# A minibinder against a Rhodococcus DUF732 protein

The surface covered by the starting binder was a helical face of a DUF732 domain-containing protein from Rhodococcus. Aromatic and aliphatic side chains lay there among small alanines and serines, interspersed with amides and acidic groups.

Target sequence, possibly a single domain of the protein: MPSGFPGPTEPANVDARGQAFLDELKTKGVTVAGNGEIAISTANYICAAKRQGVPNDQISTFVTANVGSEAAASGAEITAEQAGATAQTYIDAASAKYCS

Starting binder, 79 residues: RRLSRREIIEAVIELQEILEKVIKGGNGDDFEEAIREIIEYTDDEEVRYMLEEILEAVKKGEDYRKIILAILRLPQYLL

Predicted structure:
Amino acid sequence: MPSGFPGPTEPANVDARGQAFLDELKTKGVTVAGNGEIAISTANYICAAKRQGVPNDQISTFVTANVGSEAAASGAEITAEQAGATAQTYIDAASAKYCS
Amino acid sequence: RRLSRREIIEAVIELQEILEKVIKGGNGDDFEEAIREIIEYTDDEEVRYMLEEILEAVKKGEDYRKIILAILRLPQYLL
Repeated sequence: MPSGFPGPTEPANVDARGQAFLDELKTKGVTVAGNGEIAISTANYICAAKRQGVPNDQISTFVTANVGSEAAASGAEITAEQAGATAQTYIDAASAKYCS
Repeated sequence: RRLSRREIIEAVIELQEILEKVIKGGNGDDFEEAIREIIEYTDDEEVRYMLEEILEAVKKGEDYRKIILAILRLPQYLL
């Protein structure tokens, strides 16, 4: 008789998916300043905007602005291209780990 | 004349772009003017209240991270 391996029951927890999103950013090489509060708020925006059919270029513009403002507030110097690339990483990570 | 919901969202995106310039050493005049324009033309009292709180926070020199978060809540409310 084959023995069964019951899979773990995954808890339904908003904090858990926020952590999954932050972990995905770290895996992609993005350093998140502070306690991740702005990053998670940005993920919430991404998901809401996608649900409402906001054009991708508008989502990218706002997420780029959020990344740039947070970097400035942390005293970091990043280029507009770096902010845009980071913004795309945010959008991809939210779509994979947070919006679902 | 009243701003549509879409126009308010576009203006809020611009606020975050302007805020980055303020943090990098710009003066706040453009930021304040941009906020006041939305306040004047919105008919949504919650949007007006949220923007008035942001305006006061900037004038008082609040932590920029709190201001970034406050701006982020506007499109989340509007969407």

The binder's helix 1 ran along the target from Q58 to A73. Helix 4 crossed target I38, S41 and F62, and the binder's last residue, L79, lay against target Y45, A48, A49 and Q52.

All structures and effects on binding described here were computed, and none was measured. Each variant was made from the best design so far and compared with it, and substitutions always refer to the binder.

## The binder's tail, helix 1 and the following loop

V12->A + L79->N ranked worse than the starting design. Binder L79 had rested on the largely nonpolar patch around target Y45, whereas asparagine found no lasting partner. A12 sat against target F62, which the valine had only grazed. Losing the leucine's hydrophobic contact was a plausible cause, although the two substitutions were not tested separately.

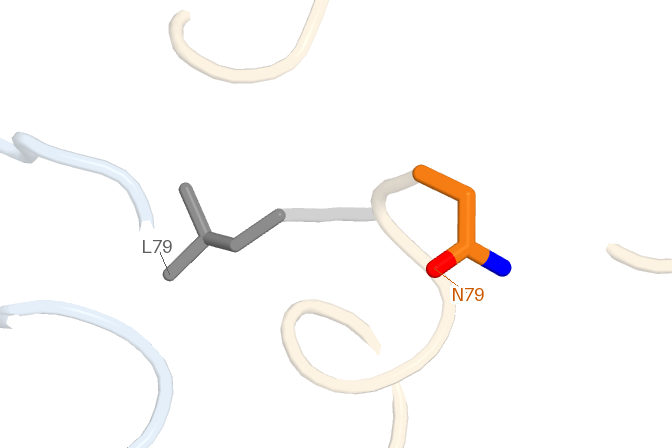
L79->N, with the old binder laid onto the new pose, has the old side chain in gray and the new in orange; target residues, blue in the close-ups, are too distant to be drawn. The close-ups each come from a single predicted structure, whose polar contacts are dashed; the text goes by what most predictions agree on, which may be fewer bonds.

N27->D left the ranking essentially unchanged and was not kept. Neither side chain at this loop position engaged the target consistently, which may explain why the added charge mattered little. Elsewhere, binder R65 lost its hydrogen bond to target S74 without evident cost.

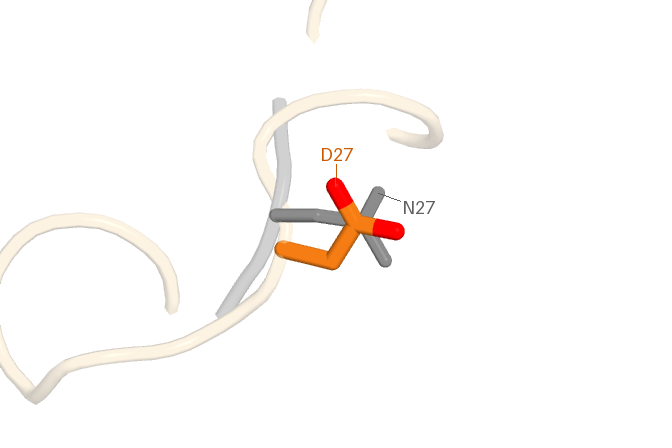
N27->D is shown, with no target residue near enough to be drawn.

With Q16->R + Y64->R, the modelled interface deteriorated sharply, and the binder could no longer be placed reliably. Binder Q16 had lain against target F62 and A65 and hydrogen-bonded to N66, while binder Y64 had only brushed target A73. A long, charged arginine may have fitted poorly in the glutamine's place, but without a dependable structure the cause remained open.

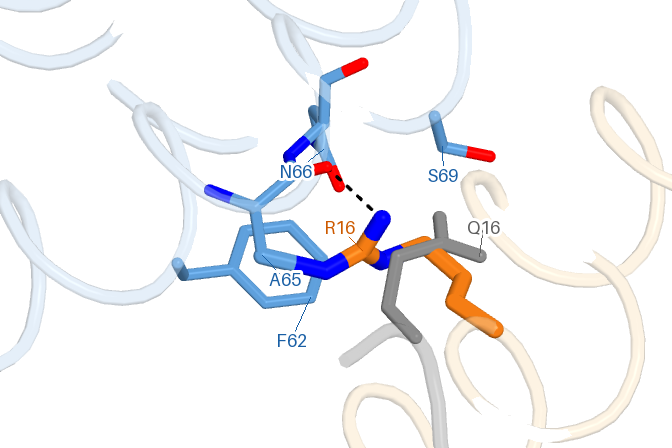
Q16->R is shown with target F62, A65, N66 and S69.

E20->V was predicted to impair binding. The glutamate in helix 1 had extended across target G68 and S69, while valine reached only S69. Glycine leaves a helix backbone exposed, and a short, branched side chain probably covered that flat surface less well. Valine is also less favorable within a helix.

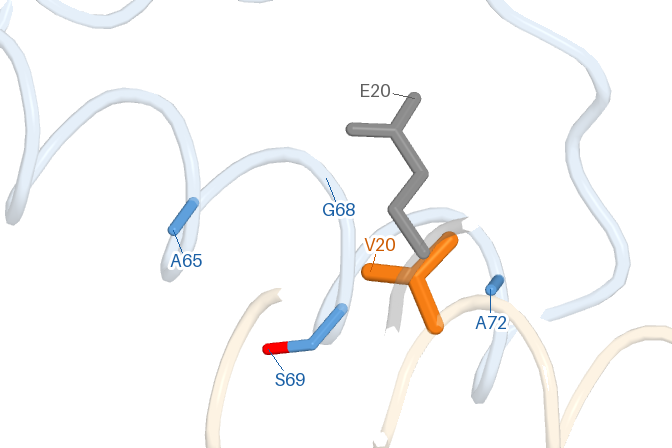
E20->V is shown with target A65, G68, S69 and A72.

I23->V + L79->H ranked far lower. Binder I23 had spanned target S69, A72 and A73, but valine, one carbon smaller, retained only A72. Histidine made no persistent contact in the leucine's place, and binder Q16 lost its hydrogen bond to target N66. Nonpolar contact shrank at both ends of the interface, so either substitution could have contributed.

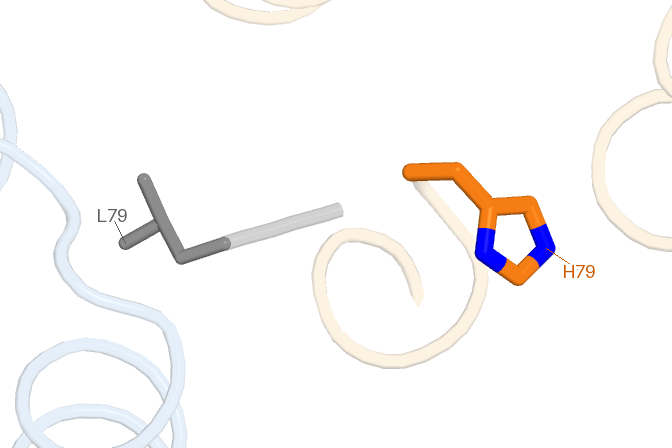
L79->H is shown with the old binder laid onto the new pose and no target residue within drawing range.

E20->Q + I23->V also gave a much poorer predicted binder. Glutamine preserved the contacts with target G68 and S69 and added a hydrogen bond to the backbone of A65. V23 touched target A72 and A73 but missed S69. The recurrence of I23->V in large losses cast suspicion on it, though removing the charge at position 20 could also have mattered.

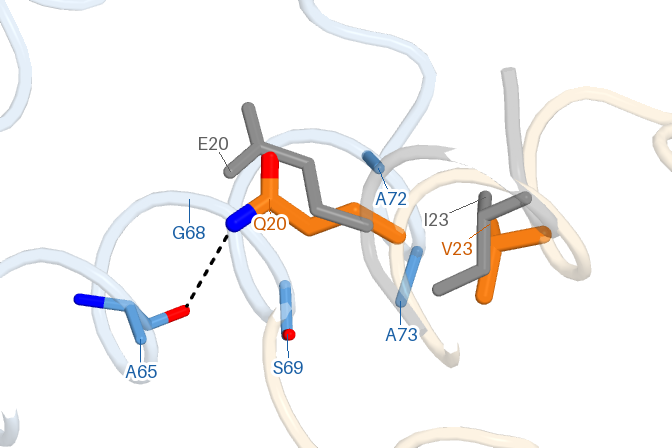
E20->Q + I23->V is shown with target A65, G68, S69, A72 and A73.

## Helix 4 and the target face from I38 to F62

The modelled interface deteriorated with I13->F + R65->F. At binder position 13, phenylalanine kept the contact with target F62 but lost Q58. Binder R65 had lain against target I38, with a salt bridge to E70 and a hydrogen bond to S74. Its aromatic replacement touched target A33, I38, A73 and S74 but could form neither polar interaction. That trade may have been unfavorable, although its effect could not be separated from the change at 13.

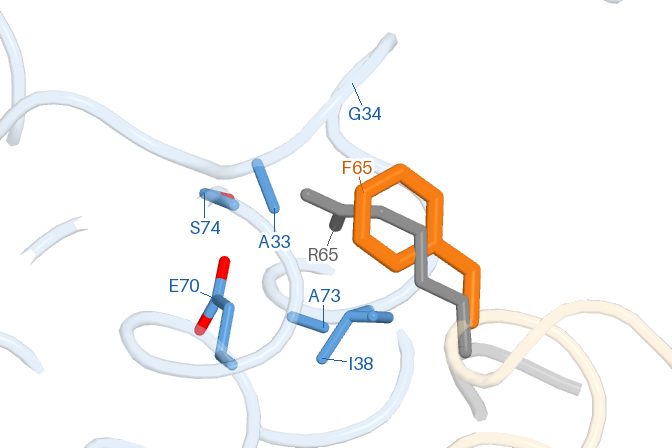
R65->F is shown with target A33, G34, I38, E70, A73 and S74.

P75->K ranked lower. Like the proline, lysine contacted target Y45 and F62, and it added a hydrogen bond to the backbone of F62. However, binder Q16 and L72 both lost contact with that ring. A charged group may have been costly to accommodate beside the aromatics, and the extra hydrogen bond brought no net benefit.

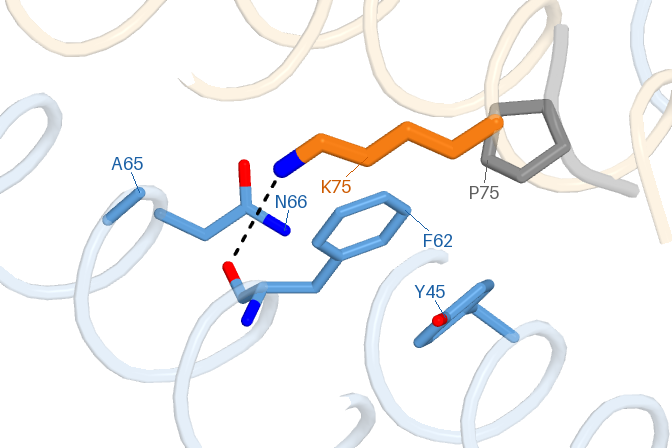
P75->K is shown with target Y45, F62, A65 and N66.

R65->K made a poorer predicted binder despite preserving the positive charge. Lysine stayed against target I38, but formed its salt bridge with E37 instead of E70 and lost the hydrogen bond to S74. Arginine's longer reach and broad guanidinium group apparently suited this site better than charge alone.

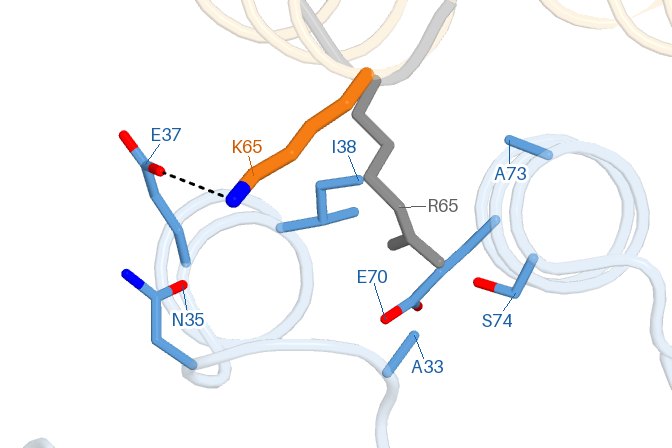
R65->K is shown with target residues including E37, I38, E70 and S74.

The substitution L69->I was predicted to impair binding. Isoleucine retained the leucine's contacts with target E37 and I38 and added S41. Meanwhile, binder Q76 lost its hydrogen bonds to target S41, and binder L79 lost contact with Y45. Branching closer to the backbone may have changed how the rest of helix 4 lay on the target.

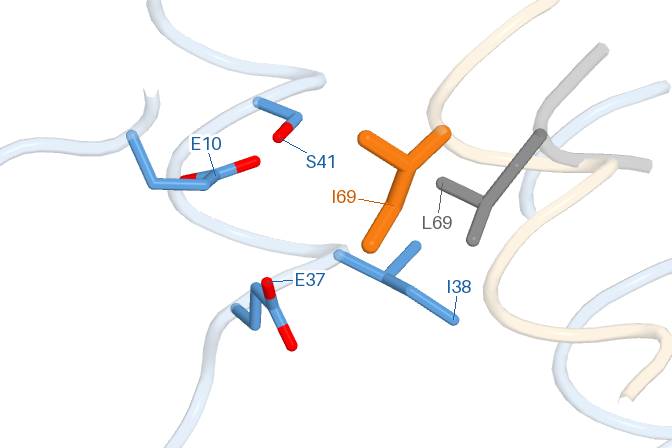
L69->I is shown with target E10, E37, I38 and S41.

L72->I + Q76->E ranked higher and became the best design so far, so both substitutions were carried forward. I72 touched the same target residues as the leucine: S41, F62 and N66. Binder Q76 had hydrogen-bonded to target S41 and lain against N44 and Y45, whereas glutamate only skimmed N44. Binder Q16 gained contact with target S69. These contacts did not readily explain the gain, and neither substitution could be credited alone. The glutamine's hydrogen bonds were evidently dispensable in this combination.

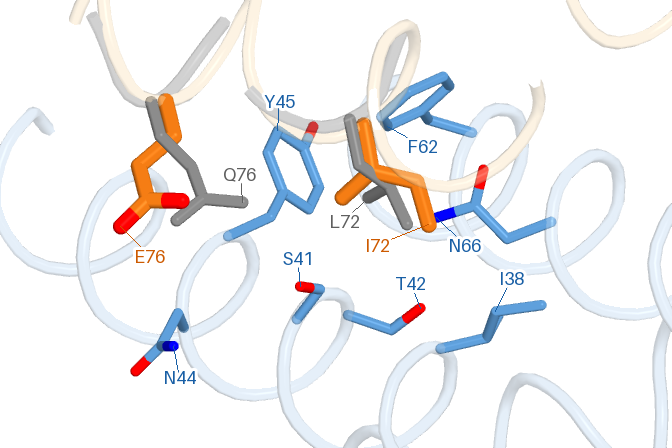
L72->I + Q76->E is shown with target residues including S41, N44, Y45, F62 and N66.

## Target S69 and the aromatic patch

E20->N + I68->L ranked far worse than the new best design. The shorter asparagine lost target G68 and only brushed S69 and A72. L68 kept the isoleucine's contacts with target I38 and S69, but binder K24 lost target A72 and binder I71 lost F62. Reduced reach at 20, altered shape at 68, or both may have loosened the fit.

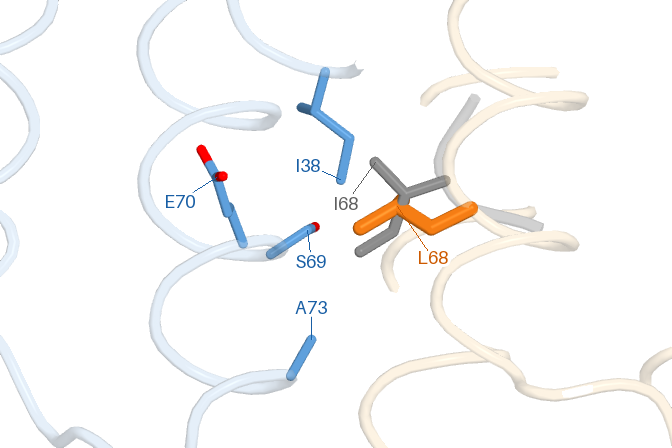
I68->L is shown with target I38, S69, E70 and A73.

I68->T alone caused the modelled interface to deteriorate greatly. Threonine still touched target I38 but no longer reached S69, and binder Q16 shifted its hydrogen bond from target N66 to S69. Threonine branches like isoleucine but is smaller and polar, which suggested that this site needed enough hydrophobic bulk to span I38 and S69.

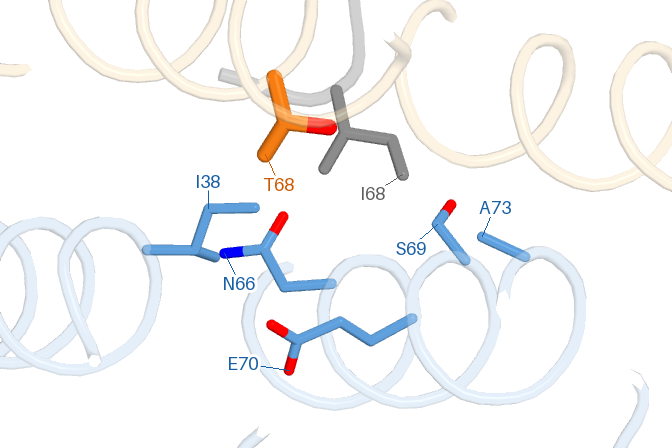
I68->T is shown with target I38, N66, S69, E70 and A73.

E20->D + L79->S was predicted to impair binding severely, and the binder shifted on the target. Aspartate hydrogen-bonded to target S69 but gave up the glutamate's packing along G68 and S69. Serine held none of the leucine's contacts around target Y45. Binder I68 also lost target I38, while binder R5 and I9 came against target Q52. Shortening both side chains plausibly removed support that had held the original orientation.

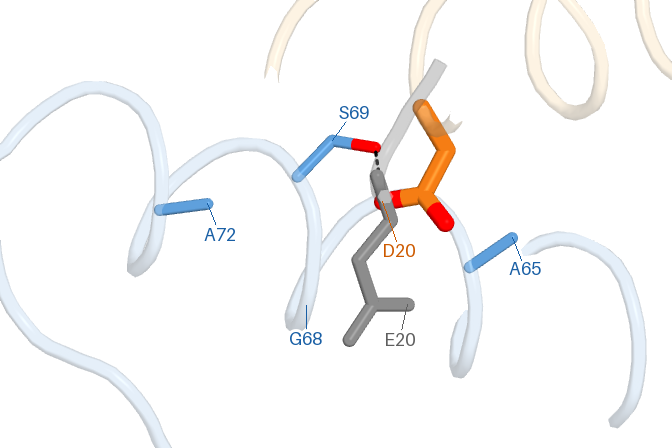
E20->D is shown with target A65, G68, S69 and A72.

Q16->V + I68->N ranked much lower. Valine retained only target A65, losing the glutamine's contacts with F62 and S69 and its hydrogen bond to N66. Binder N68 made its own hydrogen bond to target N66 but left I38 and S69. The result was consistent with a need for nonpolar bulk at 68, though the loss at 16 may have contributed too.

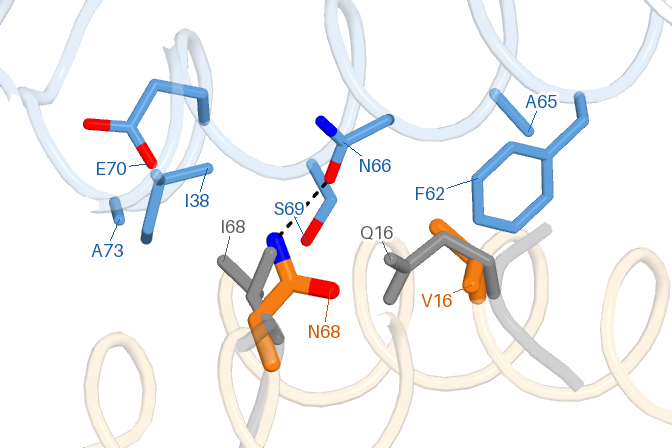
Q16->V + I68->N is shown with target residues including I38, F62, A65, N66 and S69.

P75->M was predicted to improve binding and was kept. Methionine contacted target Y45 and F62, as proline had. Neighboring binder E76 now lay against target Y45 and hydrogen-bonded to its backbone, while binder I13 lost target Q58 and binder L79 lost Q52. A flexible, nonpolar side chain probably suited the aromatic rings. Relief of proline's constraint on the helix may have helped, but lysine had also removed that constraint and ranked lower.

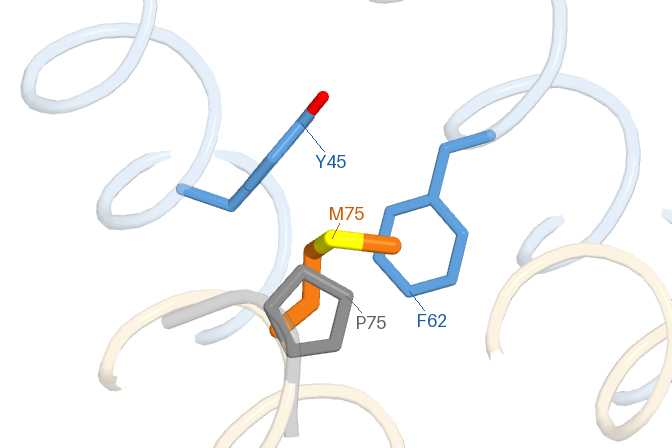
P75->M is shown with target Y45 and F62.

## The complete interface

The best design overall carried L72->I + Q76->E + P75->M. It ranked far higher than the start, and its interface was predicted with confidence.

Final binder sequence: RRLSRREIIEAVIELQEILEKVIKGGNGDDFEEAIREIIEYTDDEEVRYMLEEILEAVKKGEDYRKIILAIIRLMEYLL

In this model, the target's N-terminal loop also lay against the binder. Target F5 met binder E53, A57, K66 and A70, while binder Y49, E53 and R73 hydrogen-bonded to the loop's backbone. None of these binder positions was varied, so their contribution remained unknown.

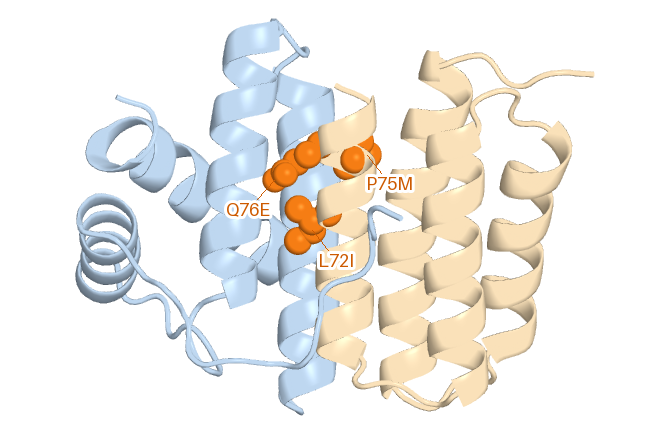
The final complex is shown with the target in pale blue, the binder in pale orange and the side chains that differ from the start as orange spheres.

Overall, the predictions favored a nonpolar, well-fitted helix 4: isoleucine at 68 against target I38 and S69, leucine at 69 against E37 and I38, and methionine at 75 against Y45 and F62. Binder I72 and E76 were favored as a pair. Arginine suited position 65 better than lysine, although its salt bridge to target E70 was absent from the final model. In helix 1, glutamate at 20, across target G68 and S69, was preferred to valine. Keeping binder I13, Q16, I23 and L79 also looked prudent, with the caveat that each was changed only alongside another position.

The predictions argued against small polar residues at 68, lysine at 75, shorter side chains at 20 and, less certainly, at 23, and polar replacements for L79. Even swapping leucine for isoleucine at 69 carried a cost, and new hydrogen bonds repeatedly failed to make up for lost packing.